The target is an EthD family reductase from Actinomycetes: MTAKLTMIYANPVDEEEFERRYKAHKELVSQVPDLLRAEYGKVFPKEDGTPRPRWRTADLYFADYDTAVAAFEHDNGMAVGRDAFDLATGGVEFLLSDIED

The starting binder is a nanobody, numbered sequentially along its chain: EVQLVESGGGLVKPGGSLRLSCAASGFDLRENISFWFRQAPGKEREFVSAINRKLSAQYADSVKGRFTISRDNAKNSLYLQMNSLRAEDTAVYYCVTLVHRNRQLETYWGQGTLVTVSS

A model of the two together, with the target as the first chain:
Amino acid sequence: MTAKLTMIYANPVDEEEFERRYKAHKELVSQVPDLLRAEYGKVFPKEDGTPRPRWRTADLYFADYDTAVAAFEHDNGMAVGRDAFDLATGGVEFLLSDIED
Amino acid sequence: EVQLVESGGGLVKPGGSLRLSCAASGFDLRENISFWFRQAPGKEREFVSAINRKLSAQYADSVKGRFTISRDNAKNSLYLQMNSLRAEDTAVYYCVTLVHRNRQLETYWGQGTLVTVSS
């Protein structure tokens, strides 16, 4: 069963700095072993200008659960994790999901 | 209950050494990826070092050759040996673990231990 790892970023302390750093972060993600594809979401701003519920999402797709977990043990996967923690001044959550059709 | 408790911080002169410890409870460090991060006053948090389940380590360029990360599975503890300390190493140091269990990844941070490097 195809699996995905989702990273969900809360609103950062400095939005412009986050976006500048995120460009390099996406390059690190592209080097994760056995990654099938990645999707990078930027949460829509609210029309009333109040803070977004979250800042960004990333979805990383793998052939199965075991492949997703093993990818994070690889040096390139570990580099993504460390960079996410550096980037995520407001916090980051990780979700592992089974992909149903 | 998952807990990470750092210790070993203190005041040290430039060129000195300290060893930080992080005692983990509620999960096994050996089965997870662990990190040291630090945050200096008025600065953003930054990566220091990481260690995976197979004891493969990574280091920030600023600490390579001076700091060594290690894990003692019997004591369920993570360590950071810091040598040749410099003023710019002054920061609160945090132990962080990305805990993989129950088919999820959960992030746990310790409360931090202060390292001050000053004449």

All the structures and binding effects described here come from a prediction model, not from laboratory measurements.

The first mutant combines N52→W and Q104→D, and its predicted engagement with the target fades sharply. In the parent, our best design so far, N52 and Q104 hydrogen-bond to the target backbone at E73 and L96, respectively. The mutant cannot be placed reliably on the target, so losing those bonds is only a plausible cause.

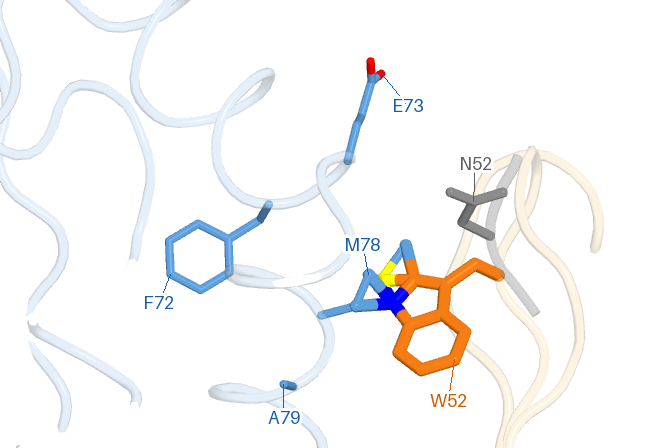
N52→W near target E73 and M78, with the old side chain gray, the new one orange and target residues blue. Each close-up shows one of several predicted models, with close polar atoms joined by dashes; the text goes by what most predictions agree on, which may be fewer bonds.

In this binder, L98→W with T107→M reduces predicted binding. The tryptophan reaches beyond target F94 to F72, G81 and F85, while the methionine touches both F85 and F94. The added contacts don't explain the decline, and the parent stays.

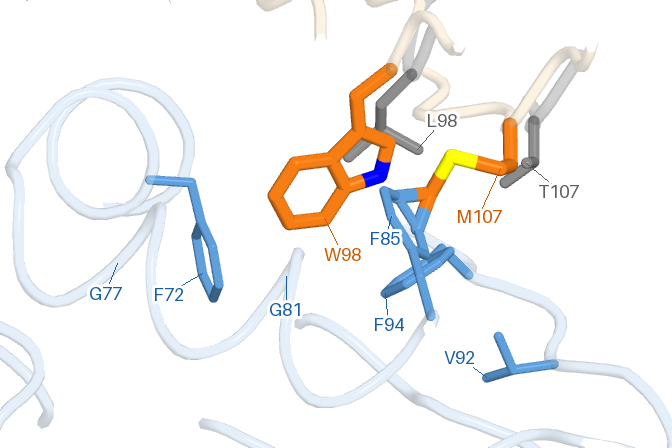
L98→W and T107→M beside target F72, F85 and F94.

The model says F35→Y with Y59→W leaves the interface about as strong as before. Tyrosine rests against target R82 and F85 just as phenylalanine does, and binder position 59 only grazes R82 either way. Binder Q104 loses its backbone bond, and neither change is kept.

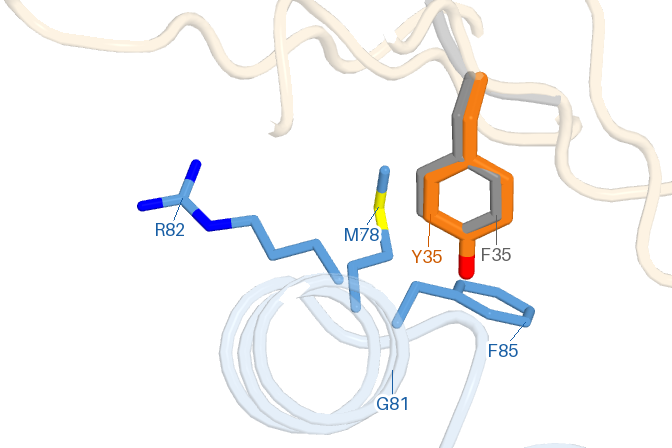
F35→Y beside target R82 and F85.

The binder with Q58→H and T107→Y is predicted to underperform the parent. Glutamine hydrogen-bonds to both target R82 and the D75 backbone, whereas histidine bonds only to D75. The tyrosine adds contact with target F94, but binder N52 and R53 lose hydrogen bonds to E73, suggesting a weakened polar network.

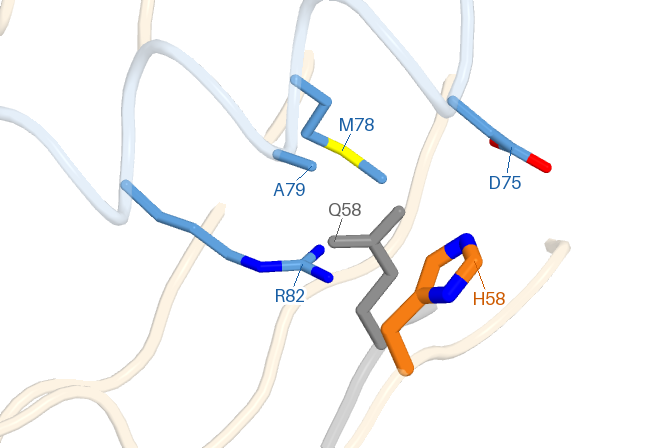
Q58→H among target D75, M78 and R82.

For H100→A with T107→M, the predicted binding verdict is unfavorable. Alanine still touches target V69 but gives up histidine's hydrogen bond and packing with Y65, which binder R103 also leaves. The methionine stays against target F85. Losing Y65 may matter, though either change could be responsible.

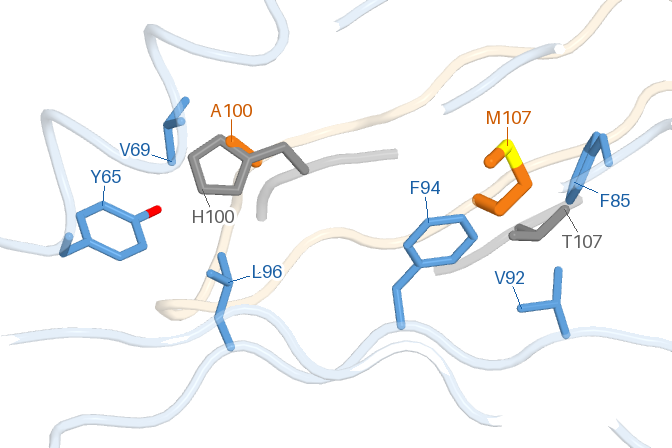
H100→A and T107→M with target Y65, V69 and F85.

If L105→V and T107→I are made, binding is predicted to be poorer. Valine keeps leucine's target partners, F94 and L96, and isoleucine extends from F85 to V92 and F94. The shorter valine may fit less snugly, or binder position 107 may dislike larger side chains.

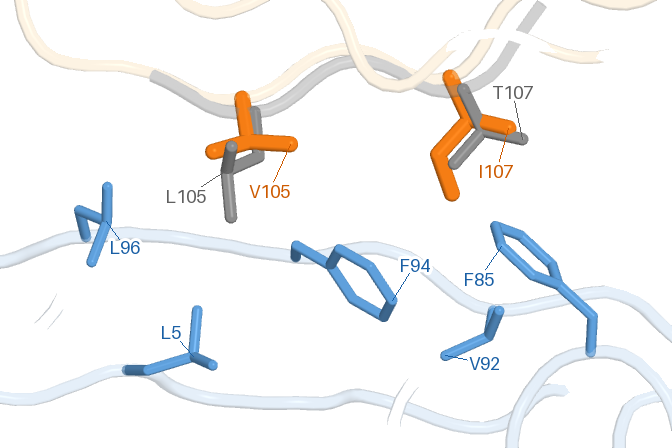
L105→V and T107→I near target F85, F94 and L96.

With S56→M and Q58→Y, predicted engagement fades. Methionine cannot replace serine's hydrogen bond to target D75. The tyrosine does bond to D75 but, like histidine earlier, drops the link to R82. A rigid ring may be unable to bridge the two as glutamine's flexible amide does.

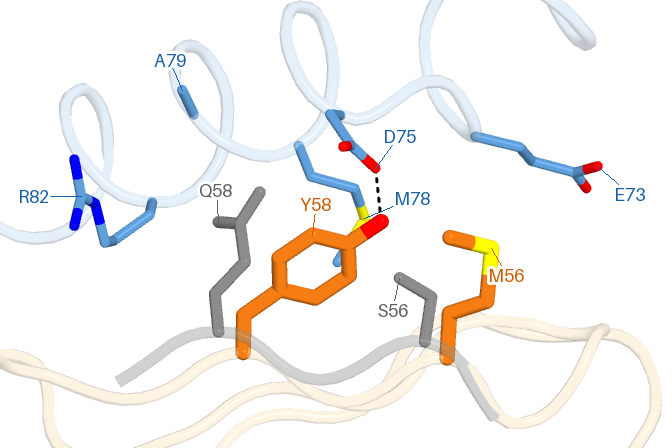
S56→M and Q58→Y around target D75, M78 and R82.

Pairing F35→I with V96→P greatly reduces predicted binding, leaving no dependable bound structure to inspect. In the parent, F35 lies against target R82 and F85, while V96 only brushes F85. Removing the ring could cost packing, and proline could distort the nanobody's strand.

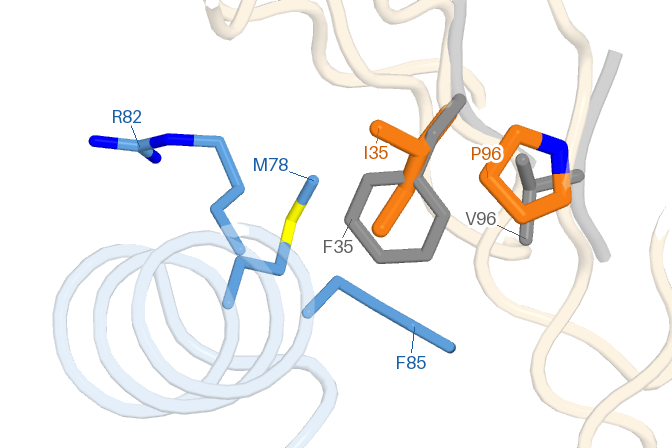
F35→I and V96→P near target R82 and F85.

According to the model, A50→V with K54→G strengthens the interface. Alanine hardly reaches target M78, whereas valine settles against its hydrophobic side chain, and binder F35 gains contact with target G81. The glycine only skims target E73, so valine is the more obvious contributor, though it isn't tested alone. This mutant becomes the parent.

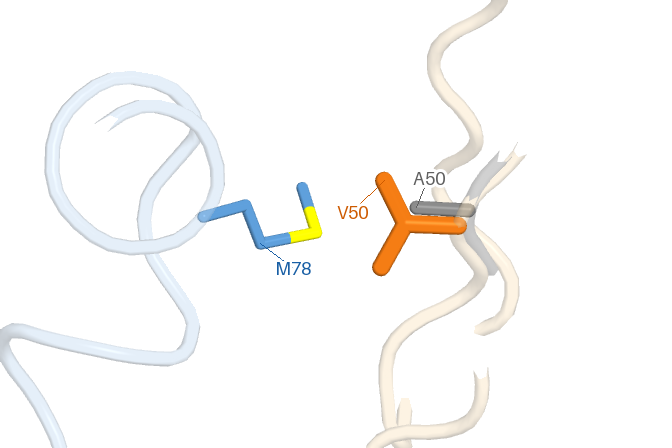
A50→V beside target M78.

The binder carrying N102→D and L105→W is expected to outbind that parent. Tryptophan keeps leucine's contacts with target F94 and L96 and adds L5, V69 and F72, apparently filling a hydrophobic recess between helix and strands. Binder position 102 makes no lasting contact before or after. Both changes carry forward.

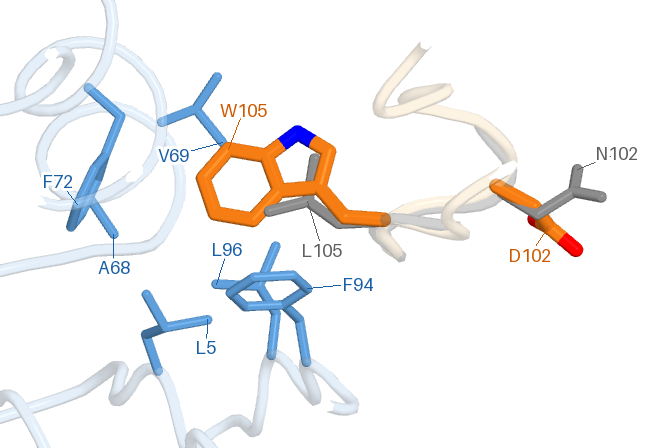
L105→W and N102→D with target L5, V69, F72, F94 and L96.

Looking at N52→S with R53→K, the computed verdict is unfavorable. The substitutions look mild and preserve packing on target M78 and E73, but both positions lose their hydrogen bonds to E73. Those bonds involve backbone atoms, so they may depend on precise loop geometry.

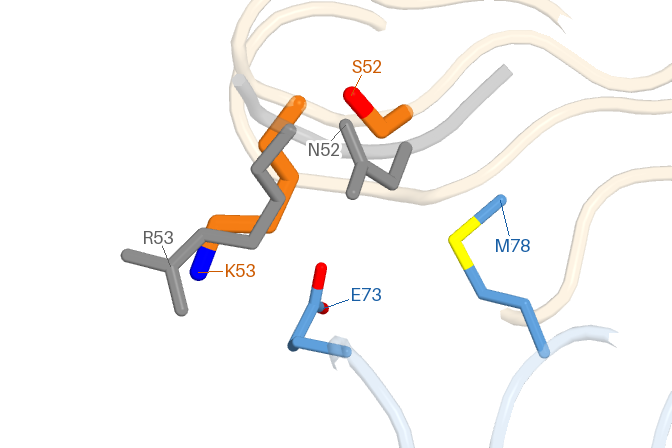
N52→S and R53→K beside target E73 and M78.

If G54→H and W105→A are made, binding is expected to be far poorer. Histidine, like glycine, only skims target E73. Alanine, however, loses target L5, V69 and F72 and scarcely reaches F94 and L96, making the emptied recess the likelier cause.

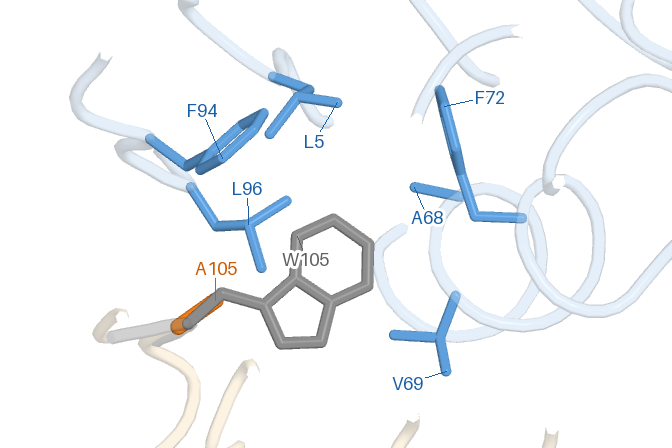
W105→A facing target L5, V69, F72, F94 and L96.

With S56→V and L98→M, predicted engagement remains about steady. Valine gives up the hydrogen bond to target D75, while methionine adds target F85 to the existing F94 contact. The effects may cancel or both be small, and the parent is retained.

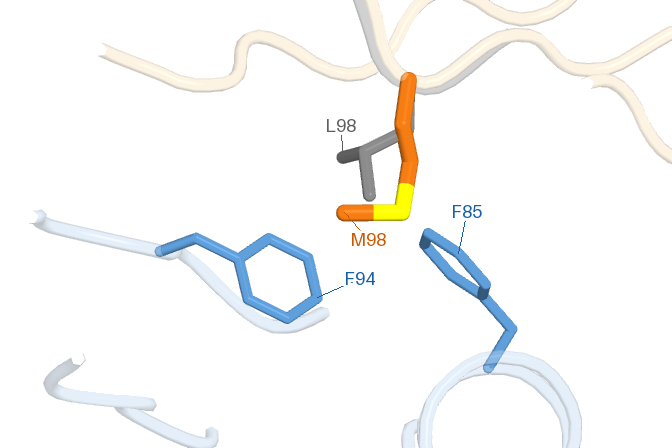
L98→M beside target F85 and F94.

Combining S56→F with L98→M sharply reduces modelled binding. Only binder position 56 differs from the previous mutant, which points to phenylalanine. Its ring lies against target D75 and M78, and binder Q58 loses its bond to target R82. A bulky nonpolar group probably disturbs this polar patch.

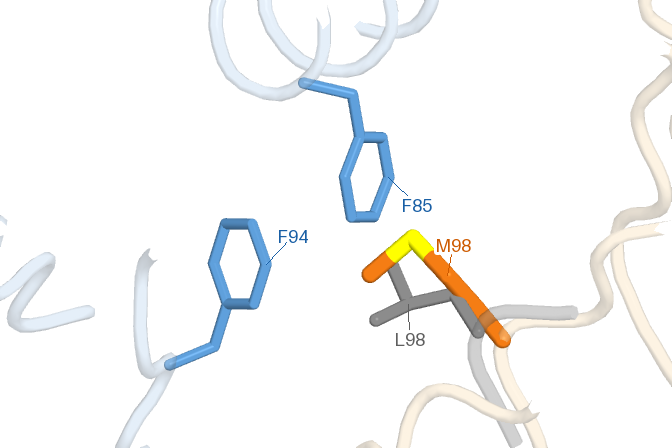
L98→M in the mutant that also carries S56→F, with target F85 and F94.

The model says I33→T with S56→R strengthens the interface. Threonine turns a packing contact with target E73 into a hydrogen bond, and arginine replaces serine's hydrogen bond to D75 with a salt bridge. Both seem suited to these acidic partners. Binder W105 also gains target A68 and takes over from binder H100 in bonding to Y65. This is the new parent.

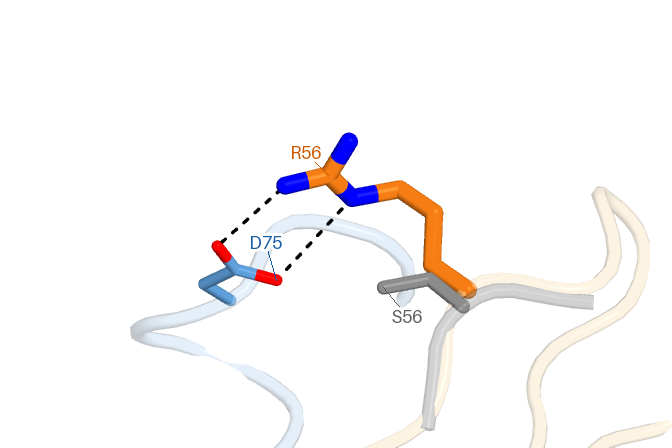
S56→R beside target D75.

The binder with Q58→F and R103→K is predicted to fall short of the parent. Lysine preserves the contact with target Y65. Phenylalanine sits against target D75 and M78 but can make neither of glutamine's hydrogen bonds, which seems the likelier cost.

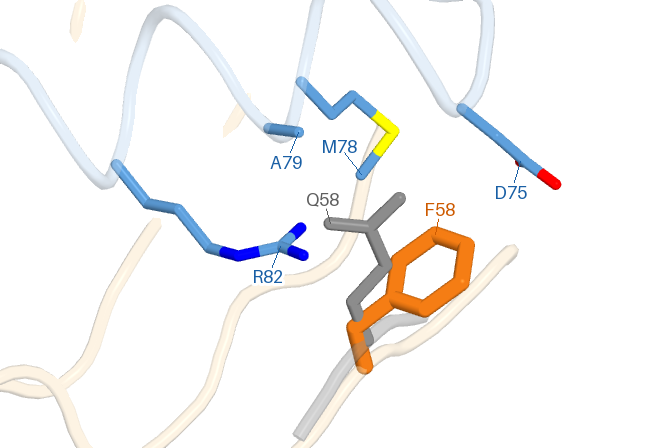
Q58→F among target D75, M78 and R82.

For R56→K with R103→K, the predicted verdict is neutral, and the parent stays. The lysines maintain the salt bridge to target D75 and the packing on Y65, respectively. Positive charge appears sufficient at binder position 56, and the tolerance of R103→K further implicates Q58→F in the previous loss.

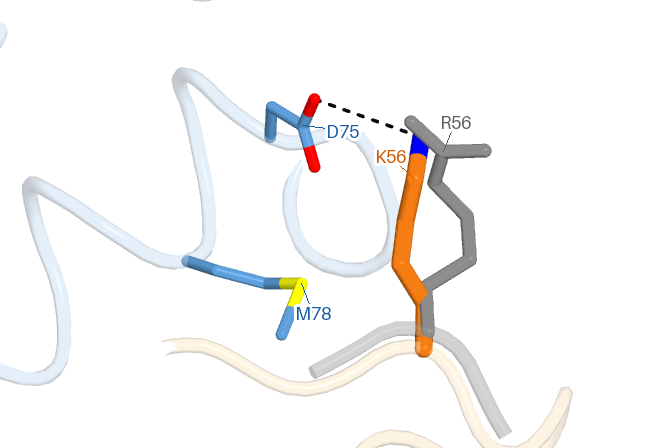
R56→K near target D75 and M78.

Making H100→F and W105→V is expected to give poorer binding. Phenylalanine adds target L96 to its V69 contact, but valine reaches only the target's strand residues F94, L95 and L96. Losing tryptophan's helix contacts and its bond to target Y65 probably outweighs the gain.

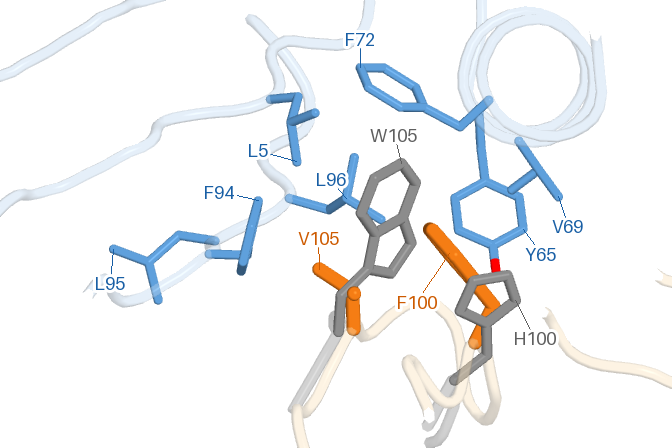
H100→F and W105→V with target Y65, V69, F94 and L96.

In this binder, R56→M with W105→R greatly reduces predicted binding. Methionine touches target D75 and M78 but forms no salt bridge, while arginine only grazes V69, F94 and L96. Removing charge from an acidic patch and adding it to a hydrophobic one could both hurt.

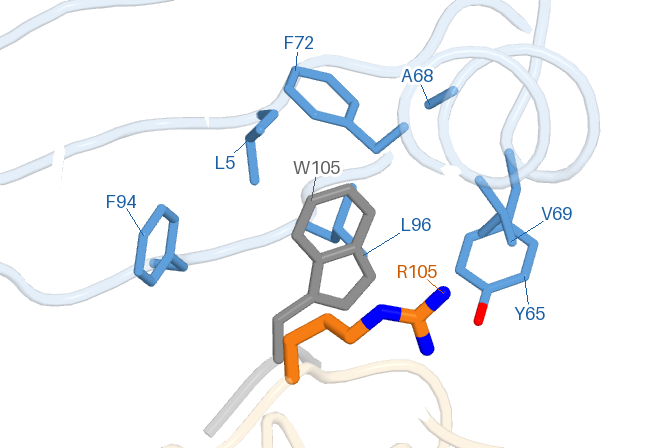
W105→R facing target Y65, V69, F72, F94 and L96.

The best design carries I33→T, A50→V, K54→G, S56→R, N102→D and L105→W, and is predicted to bind far better than the starting nanobody: EVQLVESGGGLVKPGGSLRLSCAASGFDLRENTSFWFRQAPGKEREFVSVINRGLRAQYADSVKGRFTISRDNAKNSLYLQMNSLRAEDTAVYYCVTLVHRDRQWETYWGQGTLVTVSS

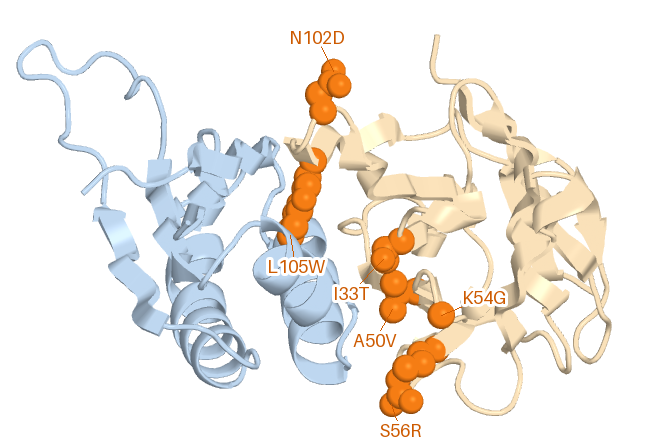
The final complex, with the target pale blue, the binder pale orange and side chains that differ from the start as orange spheres.

Against this target, the predictions favor a large aromatic at binder position 105, where tryptophan spans target L5, Y65, A68, V69, F72, F94 and L96. Around target E73, D75 and R82, they favor polar binder residues: T33, N52, R53, Q58 and a positive charge at 56. Binder V50 covers target M78, while aromatics at binder positions 35, 37 and 47 meet target R82, F85 and D86.

The predictions disfavor mutants with small or positively charged residues at binder position 105, rings at 58, bulky nonpolar groups at 56, replacements for N52 or larger residues at 107. Because the changes come in pairs, most of these preferences are inferences. Together they suggest putting hydrophobic bulk in the target's recess while preserving the hydrogen bonds around its acidic patch.